# A nanobody against the flagellar protein FliT

The target is the flagellar protein FliT from Methylophaga thiooxydans.

Target sequence: MSDTDIINQTIQLTLQSIAFAEQAEWEQLQQNEAKRQAMITSLNNLDFDDSDASSMRHQITQLIDLNETLSALCVAERDKMAVEIKHINKGKKATSAYMK

Starting nanobody, numbered sequentially along the chain: QVQLQESGGGLVQAGGSLRLSCAASGRTFSYYSMGWFRQAPGKEREFVATISRSGDSTYYTDSVKGRFTISRDNAKNTVYLQMNSLKPDDTAVYYCAATLLSYPENTLEGQYAYWGQGTQVTVSS

A model of the two together, with the target as the first chain:
Amino acid sequence: MSDTDIINQTIQLTLQSIAFAEQAEWEQLQQNEAKRQAMITSLNNLDFDDSDASSMRHQITQLIDLNETLSALCVAERDKMAVEIKHINKGKKATSAYMK
Amino acid sequence: QVQLQESGGGLVQAGGSLRLSCAASGRTFSYYSMGWFRQAPGKEREFVATISRSGDSTYYTDSVKGRFTISRDNAKNTVYLQMNSLKPDDTAVYYCAATLLSYPENTLEGQYAYWGQGTQVTVSS
Repeated sequence: MSDTDIINQTIQLTLQSIAFAEQAEWEQLQQNEAKRQAMITSLNNLDFDDSDASSMRHQITQLIDLNETLSALCVAERDKMAVEIKHINKGKKATSAYMK
Repeated sequence: QVQLQESGGGLVQAGGSLRLSCAASGRTFSYYSMGWFRQAPGKEREFVATISRSGDSTYYTDSVKGRFTISRDNAKNTVYLQMNSLKPDDTAVYYCAATLLSYPENTLEGQYAYWGQGTQVTVSS
């Protein structure tokens, strides 16, 4: 798998996760995130500083922006769930982000 | 592949201040979220602070909130940790770390791919 293939597949998985989050399909998001996290491990081995890597640098900045979008959607849902759990479980506190 | 070098550690009395710096190599520093971790003798390395790649978002462990400030200067390829009101419990080796794709609070050391060698901070009573 080429370096650009790794980035492109991660972009597609990130777009899929964004779509699941927007549609409140949290179980499918969780499954897709497992696949995406495996690809992210491979991304950490790429060399973006190489002068010949300008195409990869463009692709990775696109991925970074998409990842920030996904992160914001997940934070908003985590914060919403934490408030709801507080109201239901008086005196208990949800201390972890969990995706059902 | 980014390389990280911490500096600014030392011996300081309780109530004092230190500013840690972490210099990063390469042209892609602005792609990375950055974090500070610390490891006290006999303890596991623990999260201290994290900052997003733009610098717009920061997060701190509870024990340092209001005393420590993380910041970055992408033009200088540097991340900083301003440590005020230091306590003996802050004594540790402080590590700078980097990750390419941030998850909102990046509090787990396993999320970070690149690490510096550490700088010692000793706070005497």

All structures and binding effects described here are computed, and none has been measured.

## CDR3 and CDR1 on the helical face

Round 1 makes L100I+L101N in the binder's CDR3. Leu100 rests on the target's Phe48 and Ile60, and Leu101 on Ile40, Leu63, Ile64 and Asn67. Predicted binding is weaker, and the starting nanobody remains the best design so far. No reliable pose emerges. A polar amide may suit this largely hydrophobic surface poorly, though isoleucine's different branching could also matter.

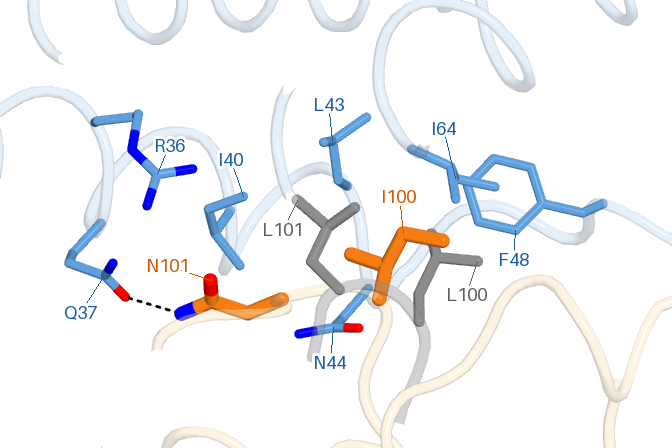
L100I+L101N near the target's Ile40, Phe48 and Ile64, with old side chains in gray, new ones in orange and target residues in blue. Here and below, any dashes link polar atoms that lie close in one sampled model; the discussion ignores those that don't recur across predictions.

Round 2 combines T28S+Y103R. In CDR1, Thr28 packs against the target's Phe48 and Asp49 and hydrogen bonds to Asp49, while Tyr103 in CDR3 only grazes Glu33, Arg36, Ser71 and Cys74. The design ranks about the same and is not adopted. In a shifted pose, Ser28 merely brushes Phe48 and the binder's Arg27 lets go of Asp49. Arg103 hydrogen bonds to the target's Gln37, and further bonds form to its Arg57 and Asn44, so gains and losses may cancel.

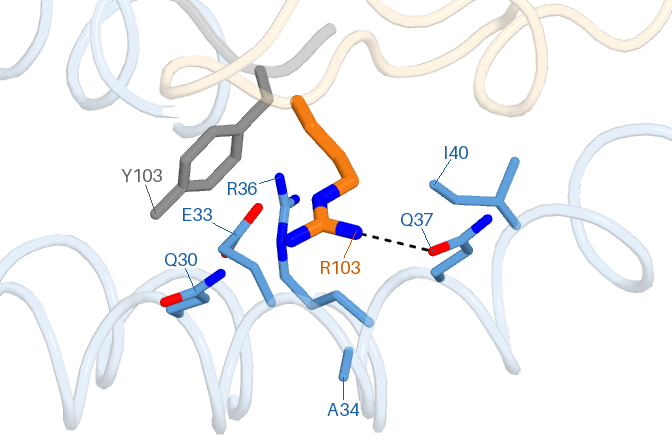
Y103R near the target's Glu33, Arg36 and Gln37, with the old binder laid onto the new pose.

Round 3 tries L101F+Y103D, replacing the leucine that lies against the target's Ile40, Leu63 and Ile64 and the lightly engaged tyrosine. The pair ranks worse, with no dependable placement. Phenylalanine is hydrophobic but may be too bulky here, and aspartate could be repelled by the target's Glu33.

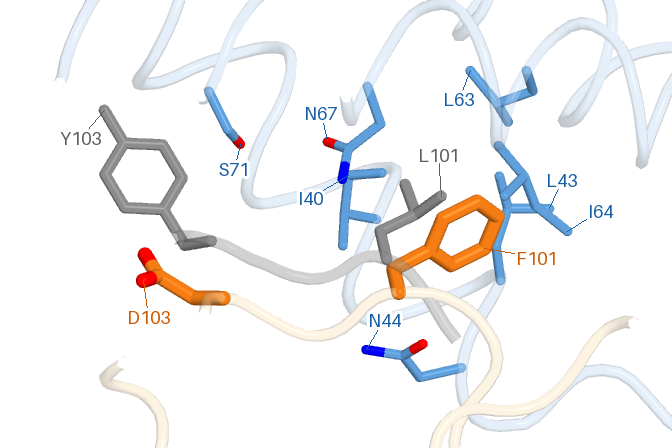
L101F+Y103D with the target's Ile40, Leu63, Ile64 and Ser71.

Round 4 brings Y31E+E105Q. Tyr31 in CDR1 lies across the target's Phe48, Arg57, Ile60, Thr61 and Ile64, and Glu105 in CDR3 forms a salt bridge with Arg78. Predicted binding is far weaker, and the pose becomes uncertain. Putting a charge where a ring covers hydrophobic residues is a plausible cause, although the salt bridge is removed at the same time.

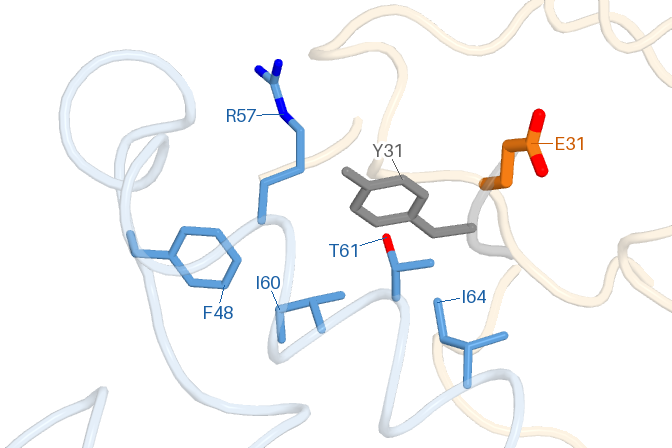
Y31E among the target's Phe48, Arg57, Ile60, Thr61 and Ile64.

In round 5 the mutations are L100M+S102H. Leu100 contacts the target's Phe48 and Ile60, and the backbone of Ser102 hydrogen bonds to Asn67. This variant ranks worse and cannot be placed with confidence. Methionine may fit less snugly than leucine, or the histidine ring may disturb the loop.

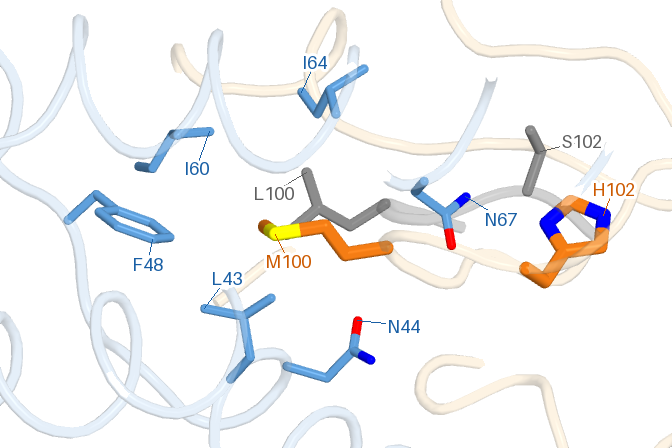
L100M+S102H near the target's Phe48, Ile60 and Asn67.

Round 6 introduces Y31W+L101Y, enlarging two binder side chains that both touch the target's Ile64, one from the Phe48 side and one from the Ile40 side. Weaker binding is predicted. There is no trustworthy pose to inspect, but either larger ring could crowd the helical surface.

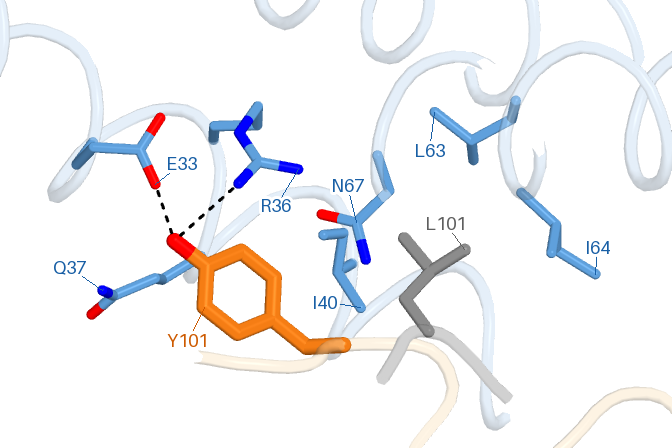
L101Y near the target's Gln37, Ile40, Leu63 and Ile64.

Round 7 pairs T28S+L101Y, altering the threonine bonded to the target's Asp49 and the leucine beside Ile40 and Leu63. The result ranks worse, again without a settled pose. Since T28S is part of a neutral pair in round 2, suspicion falls more on the tyrosine, though neither is tested alone.

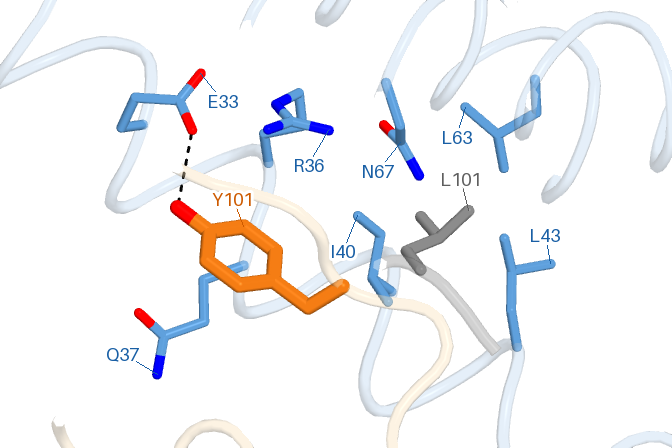
L101Y beside the target's Arg36, Ile40, Leu63 and Asn67.

## The acidic patch and its neighbors

Round 8 makes R53K+S102A. Arg53 in CDR2 lies against the target's Ile64 and Glu68 and forms salt bridges with Asp65 and Glu68, while Ser102 bonds to Asn67 through its backbone. Predicted binding weakens. Lys53 keeps only the Ile64 contact, and Ala102 hardly reaches Asn67. The binder also loses Thr28's side-chain bond to Asp49 and Leu100's contact with Ile60. Positive charge alone seems insufficient at 53, perhaps because arginine's broad guanidinium group reaches the carboxylates more easily.

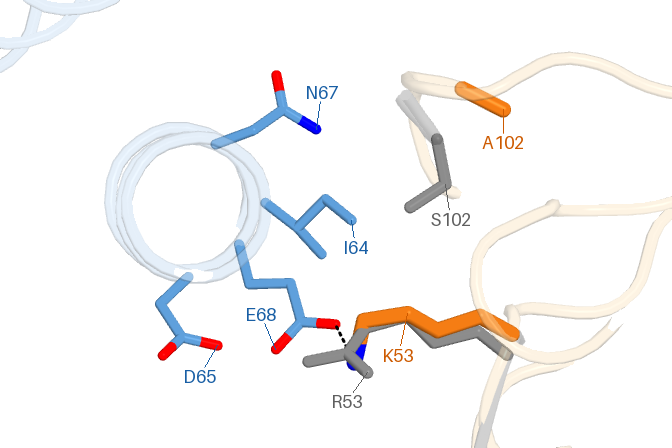
R53K+S102A with the target's Ile64, Asp65, Asn67 and Glu68.

Round 9 tests Y31Q+R53N, exchanging the ring over the target's Phe48 and Ile60 and the arginine paired with Asp65 and Glu68. The design ranks far worse, and no credible pose is found. Neutral amides can supply neither aromatic packing nor salt bridges, so two anchors are probably lost together.

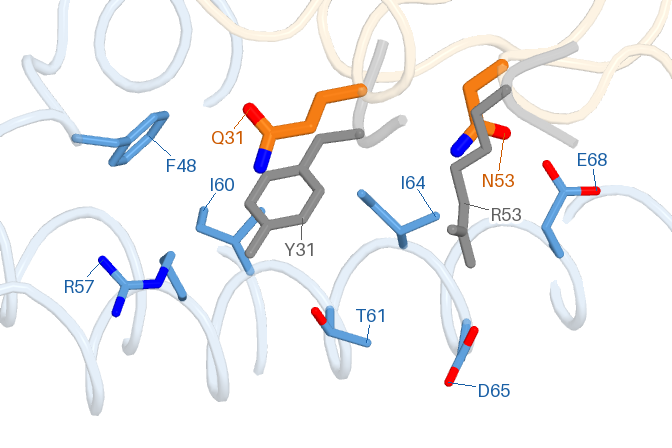
Y31Q+R53N near the target's Phe48, Ile60, Asp65 and Glu68.

Round 10 applies L101Y+E105T to the leucine on the target's Ile40, Leu63 and Ile64 and the glutamate paired with Arg78. It ranks worse. The pose shifts, with Tyr101 touching Gln37 and Ile40 and hydrogen bonding to Glu33, while Thr105 finds no lasting partner. The binder's Arg27 gains a salt bridge to Asp49, and the backbone bond to Asn67 passes from Ser102 to Leu100, which leaves Ile60. The likely cost is that Tyr101 leaves Leu63 and Ile64 while Thr105 offers nothing for the lost bridge.

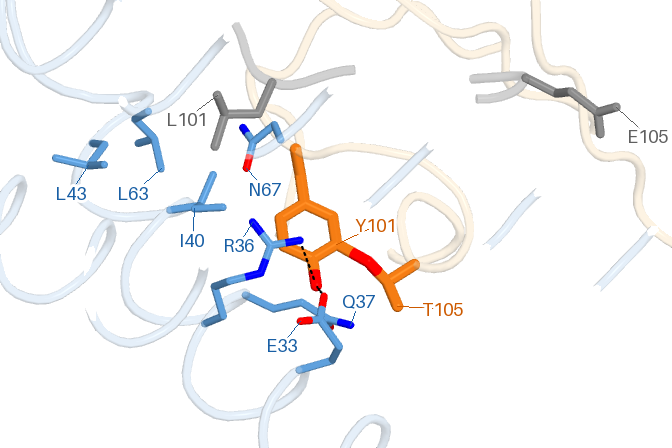
L101Y+E105T with the target's Glu33, Gln37, Ile40 and Leu63.

Round 11 turns to L100N+Y114N. Leu100 sits on the target's Phe48 and Ile60, and Tyr114, at the end of CDR3, hydrogen bonds to the backbone of Asn44. Much weaker binding is predicted, with the placement left unresolved. Asparagine is probably too polar at 100 and too short to reproduce the bond from 114.

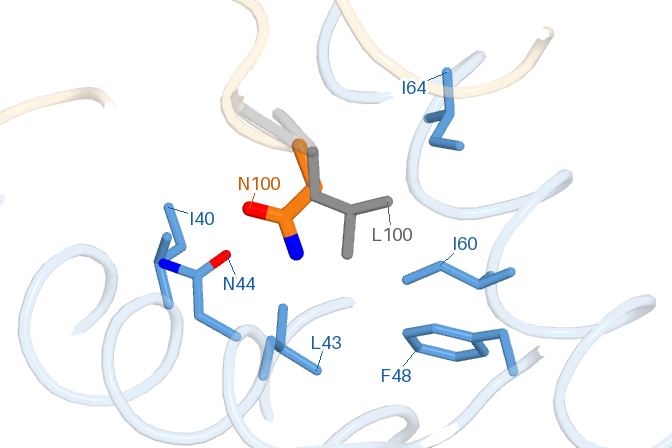
L100N near the target's Asn44, Phe48 and Ile60, with the variant laid onto the earlier design's pose.

Round 12 introduces R53D+S102D where the binder meets the target's Asp65 and Glu68 through Arg53, and Asn67 through Ser102. The variant ranks worse and has no well-defined pose. Repulsion is a reasonable inference, since both new carboxylates would lie near an already acidic stretch of helix.

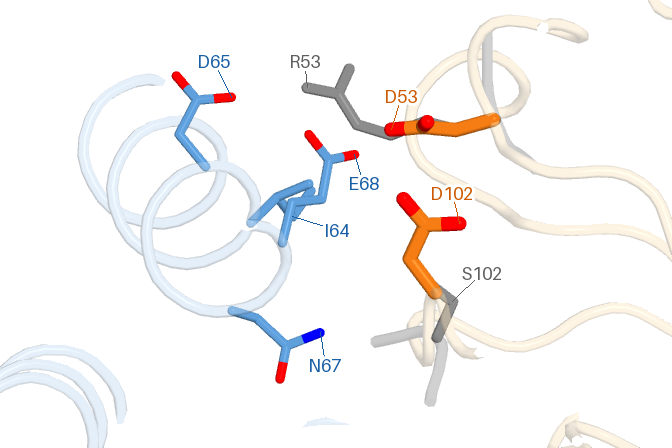
R53D+S102D near the target's Asp65, Asn67 and Glu68, with the variant laid onto the earlier design's pose.

## The middle of CDR3

Round 13 makes L101A+E105Y. Leu101 covers the target's Ile40, Leu63, Ile64 and Asn67, and Glu105 holds the salt bridge to Arg78. Predicted binding is stronger, and this becomes the best design so far, with both mutations carried forward.

In the shifted pose, Ala101 only skims Gln37 and Ile40, while Tyr105 lies against Glu33 and Gln37 and hydrogen bonds to Glu33. The backbones of the binder's Leu100 and Tyr103 bond to Asn67 and Ser71, respectively. Ser102 now rests on Asn67 without its bond, Leu100 leaves Ile60, and Pro104 leaves Ser71. A small residue at 101 may let the loop resettle while the new ring adds contact, but their shares cannot be separated. Neither Leu101 nor the Arg78 salt bridge appears indispensable.

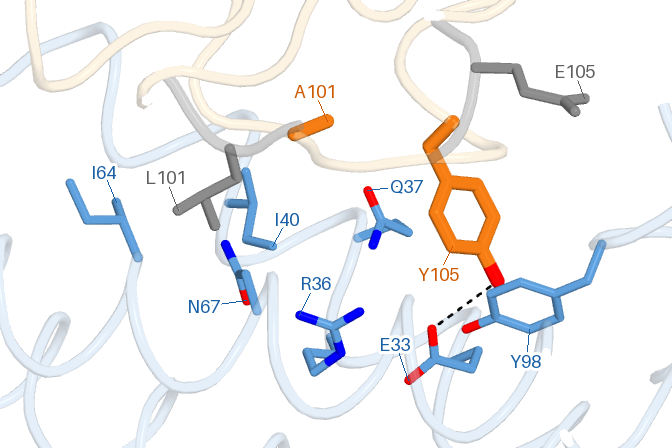
L101A+E105Y with the target's Glu33, Gln37, Ile40 and Asn67.

Round 14 adds P104Q+A113V to this new design, in which Pro104 has no persistent target contact and Ala113 sits against the target's Asn44. The pair ranks far worse and yields no reliable pose. Contacts do little to explain so large a drop. Proline may hold the loop in shape, or valine may be too big beside Asn44.

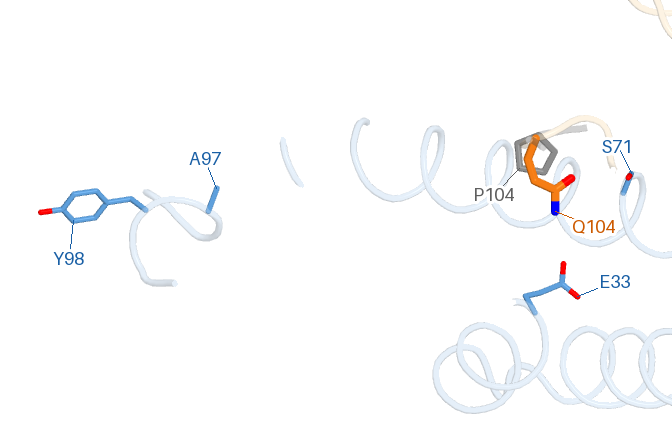
P104Q near the target's Glu33, Ser71, Ala97 and Tyr98.

Round 15 tries S54N+S102L on the round 13 design. Ser54 in CDR2 just brushes the target's Glu68, and Ser102 rests against Asn67. Predicted binding is far stronger, so both mutations join the best design so far.

The pose moves again. Leu102 packs against Ile40, Leu63 and Ile64, which Leu101 covers in the starting design, and its backbone hydrogen bonds to Arg36. The binder's Ala101 takes over the backbone bond to Asn67 from Leu100, and Tyr103 settles on Gln37 and Ile40. Arg53 gives up its Asp65 salt bridge and its packing against Glu68, but keeps the Glu68 bridge. Asn54 makes no steady contact, so refilling the hydrophobic patch is the likelier explanation, although no variant isolates it. Histidine, alanine and aspartate at 102 would suit that patch less well, but they are tried only with Leu101 still present.

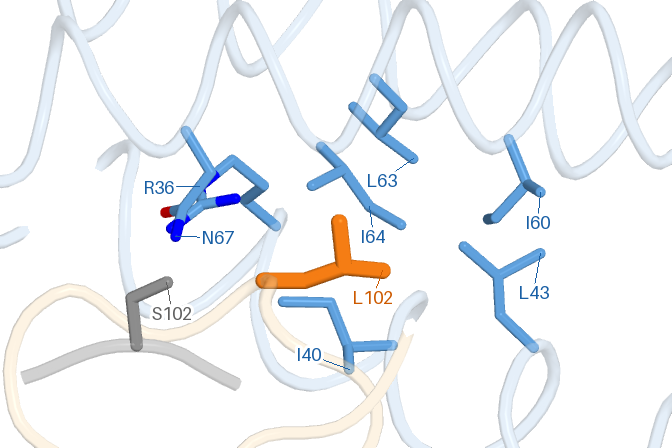
S102L among the target's Arg36, Ile40, Leu63 and Ile64, with the old binder laid onto the new pose.

## Around the target's Asn44 and Asp49

Round 16 makes L100P+Y114K. Leu100 now packs against the target's Leu43, Asn44 and Phe48, with a backbone hydrogen bond to Asn44, and Tyr114 bonds to the backbone of that same asparagine. The design ranks far worse and is set aside. Pro100 retains only Phe48, and Lys114 scarcely reaches Asn44. The binder also loses bonds from Thr99 to Asn44 and from Tyr105 to Cys74, and Tyr31 leaves Thr61. Proline has no backbone NH to donate, and the collapse of the network around Asn44 probably outweighs new packing against the target's Phe48, Ala97 and Lys100.

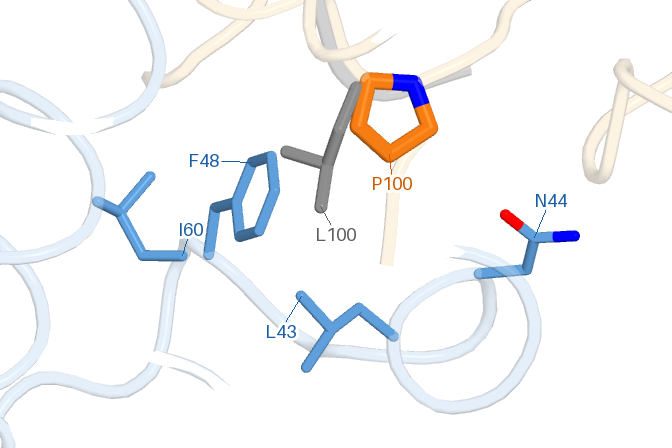
L100P with the target's Leu43, Asn44, Phe48 and Ile60.

Round 17 tests G26N+T107D. Gly26 in CDR1 lightly touches the target's Asp49, and Thr107 in CDR3 has no regular partner. Predicted binding is essentially unchanged, and neither mutation is kept. The new residues stay just as peripheral, which probably explains the tolerance. The binder's Arg27 no longer lies close to the like-charged Arg57 of the target, without evident benefit.

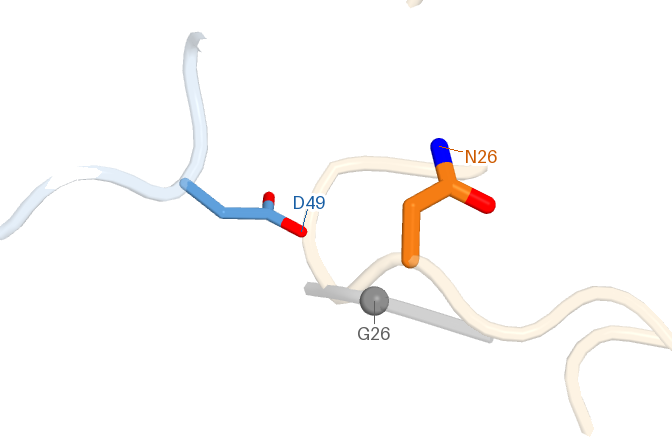
G26N beside the target's Asp49.

## What FliT wants from a binder

The best design overall comes from round 15 and carries S54N+L101A+S102L+E105Y. It ranks far better than the start, and its interface is predicted with confidence.

Final sequence: QVQLQESGGGLVQAGGSLRLSCAASGRTFSYYSMGWFRQAPGKEREFVATISRNGDSTYYTDSVKGRFTISRDNAKNTVYLQMNSLKPDDTAVYYCAATLALYPYNTLEGQYAYWGQGTQVTVSS

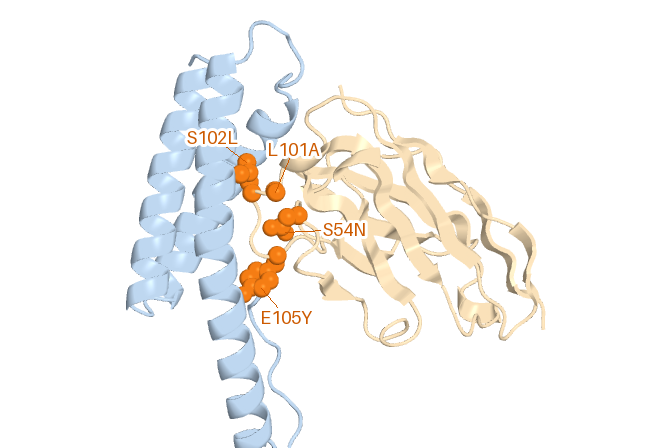
The whole final complex, with the target in pale blue, the binder in pale orange and side chains that differ from the start as orange spheres.

The predictions favor covering two neighboring hydrophobic areas of the target. Ile40, Leu63 and Ile64 take a leucine, best delivered from binder position 102 with a small residue at 101. The area around Phe48 takes the binder's Tyr31, which extends to Ile60 and Ile64, and Leu100, which also covers Leu43. Further along CDR3, Tyr103 lies on Gln37 and Ile40, Pro104 on Leu70, Ser71 and Cys74, and Tyr105 on Cys74 and Arg78.

Polar contacts frame this core. The models favor keeping the binder's Arg53 opposite Glu68, Arg27 and Thr28 at Asp49, and Thr99, the Leu100 backbone and Tyr114 bonded to Asn44, with the small Ala113 alongside. Backbone bonds from positions 101 and 102 reach the target's Asn67 and Arg36.

The predictions argue against aromatic or polar residues at binder position 101, acidic residues facing Asp65 and Glu68, and replacing Tyr31, Arg53 or Leu100, even with close relatives. Peripheral positions 26 and 107 appear more forgiving. Because every mutation is tested in a pair and CDR3 can resettle, these preferences are inferences that depend on the rest of the loop.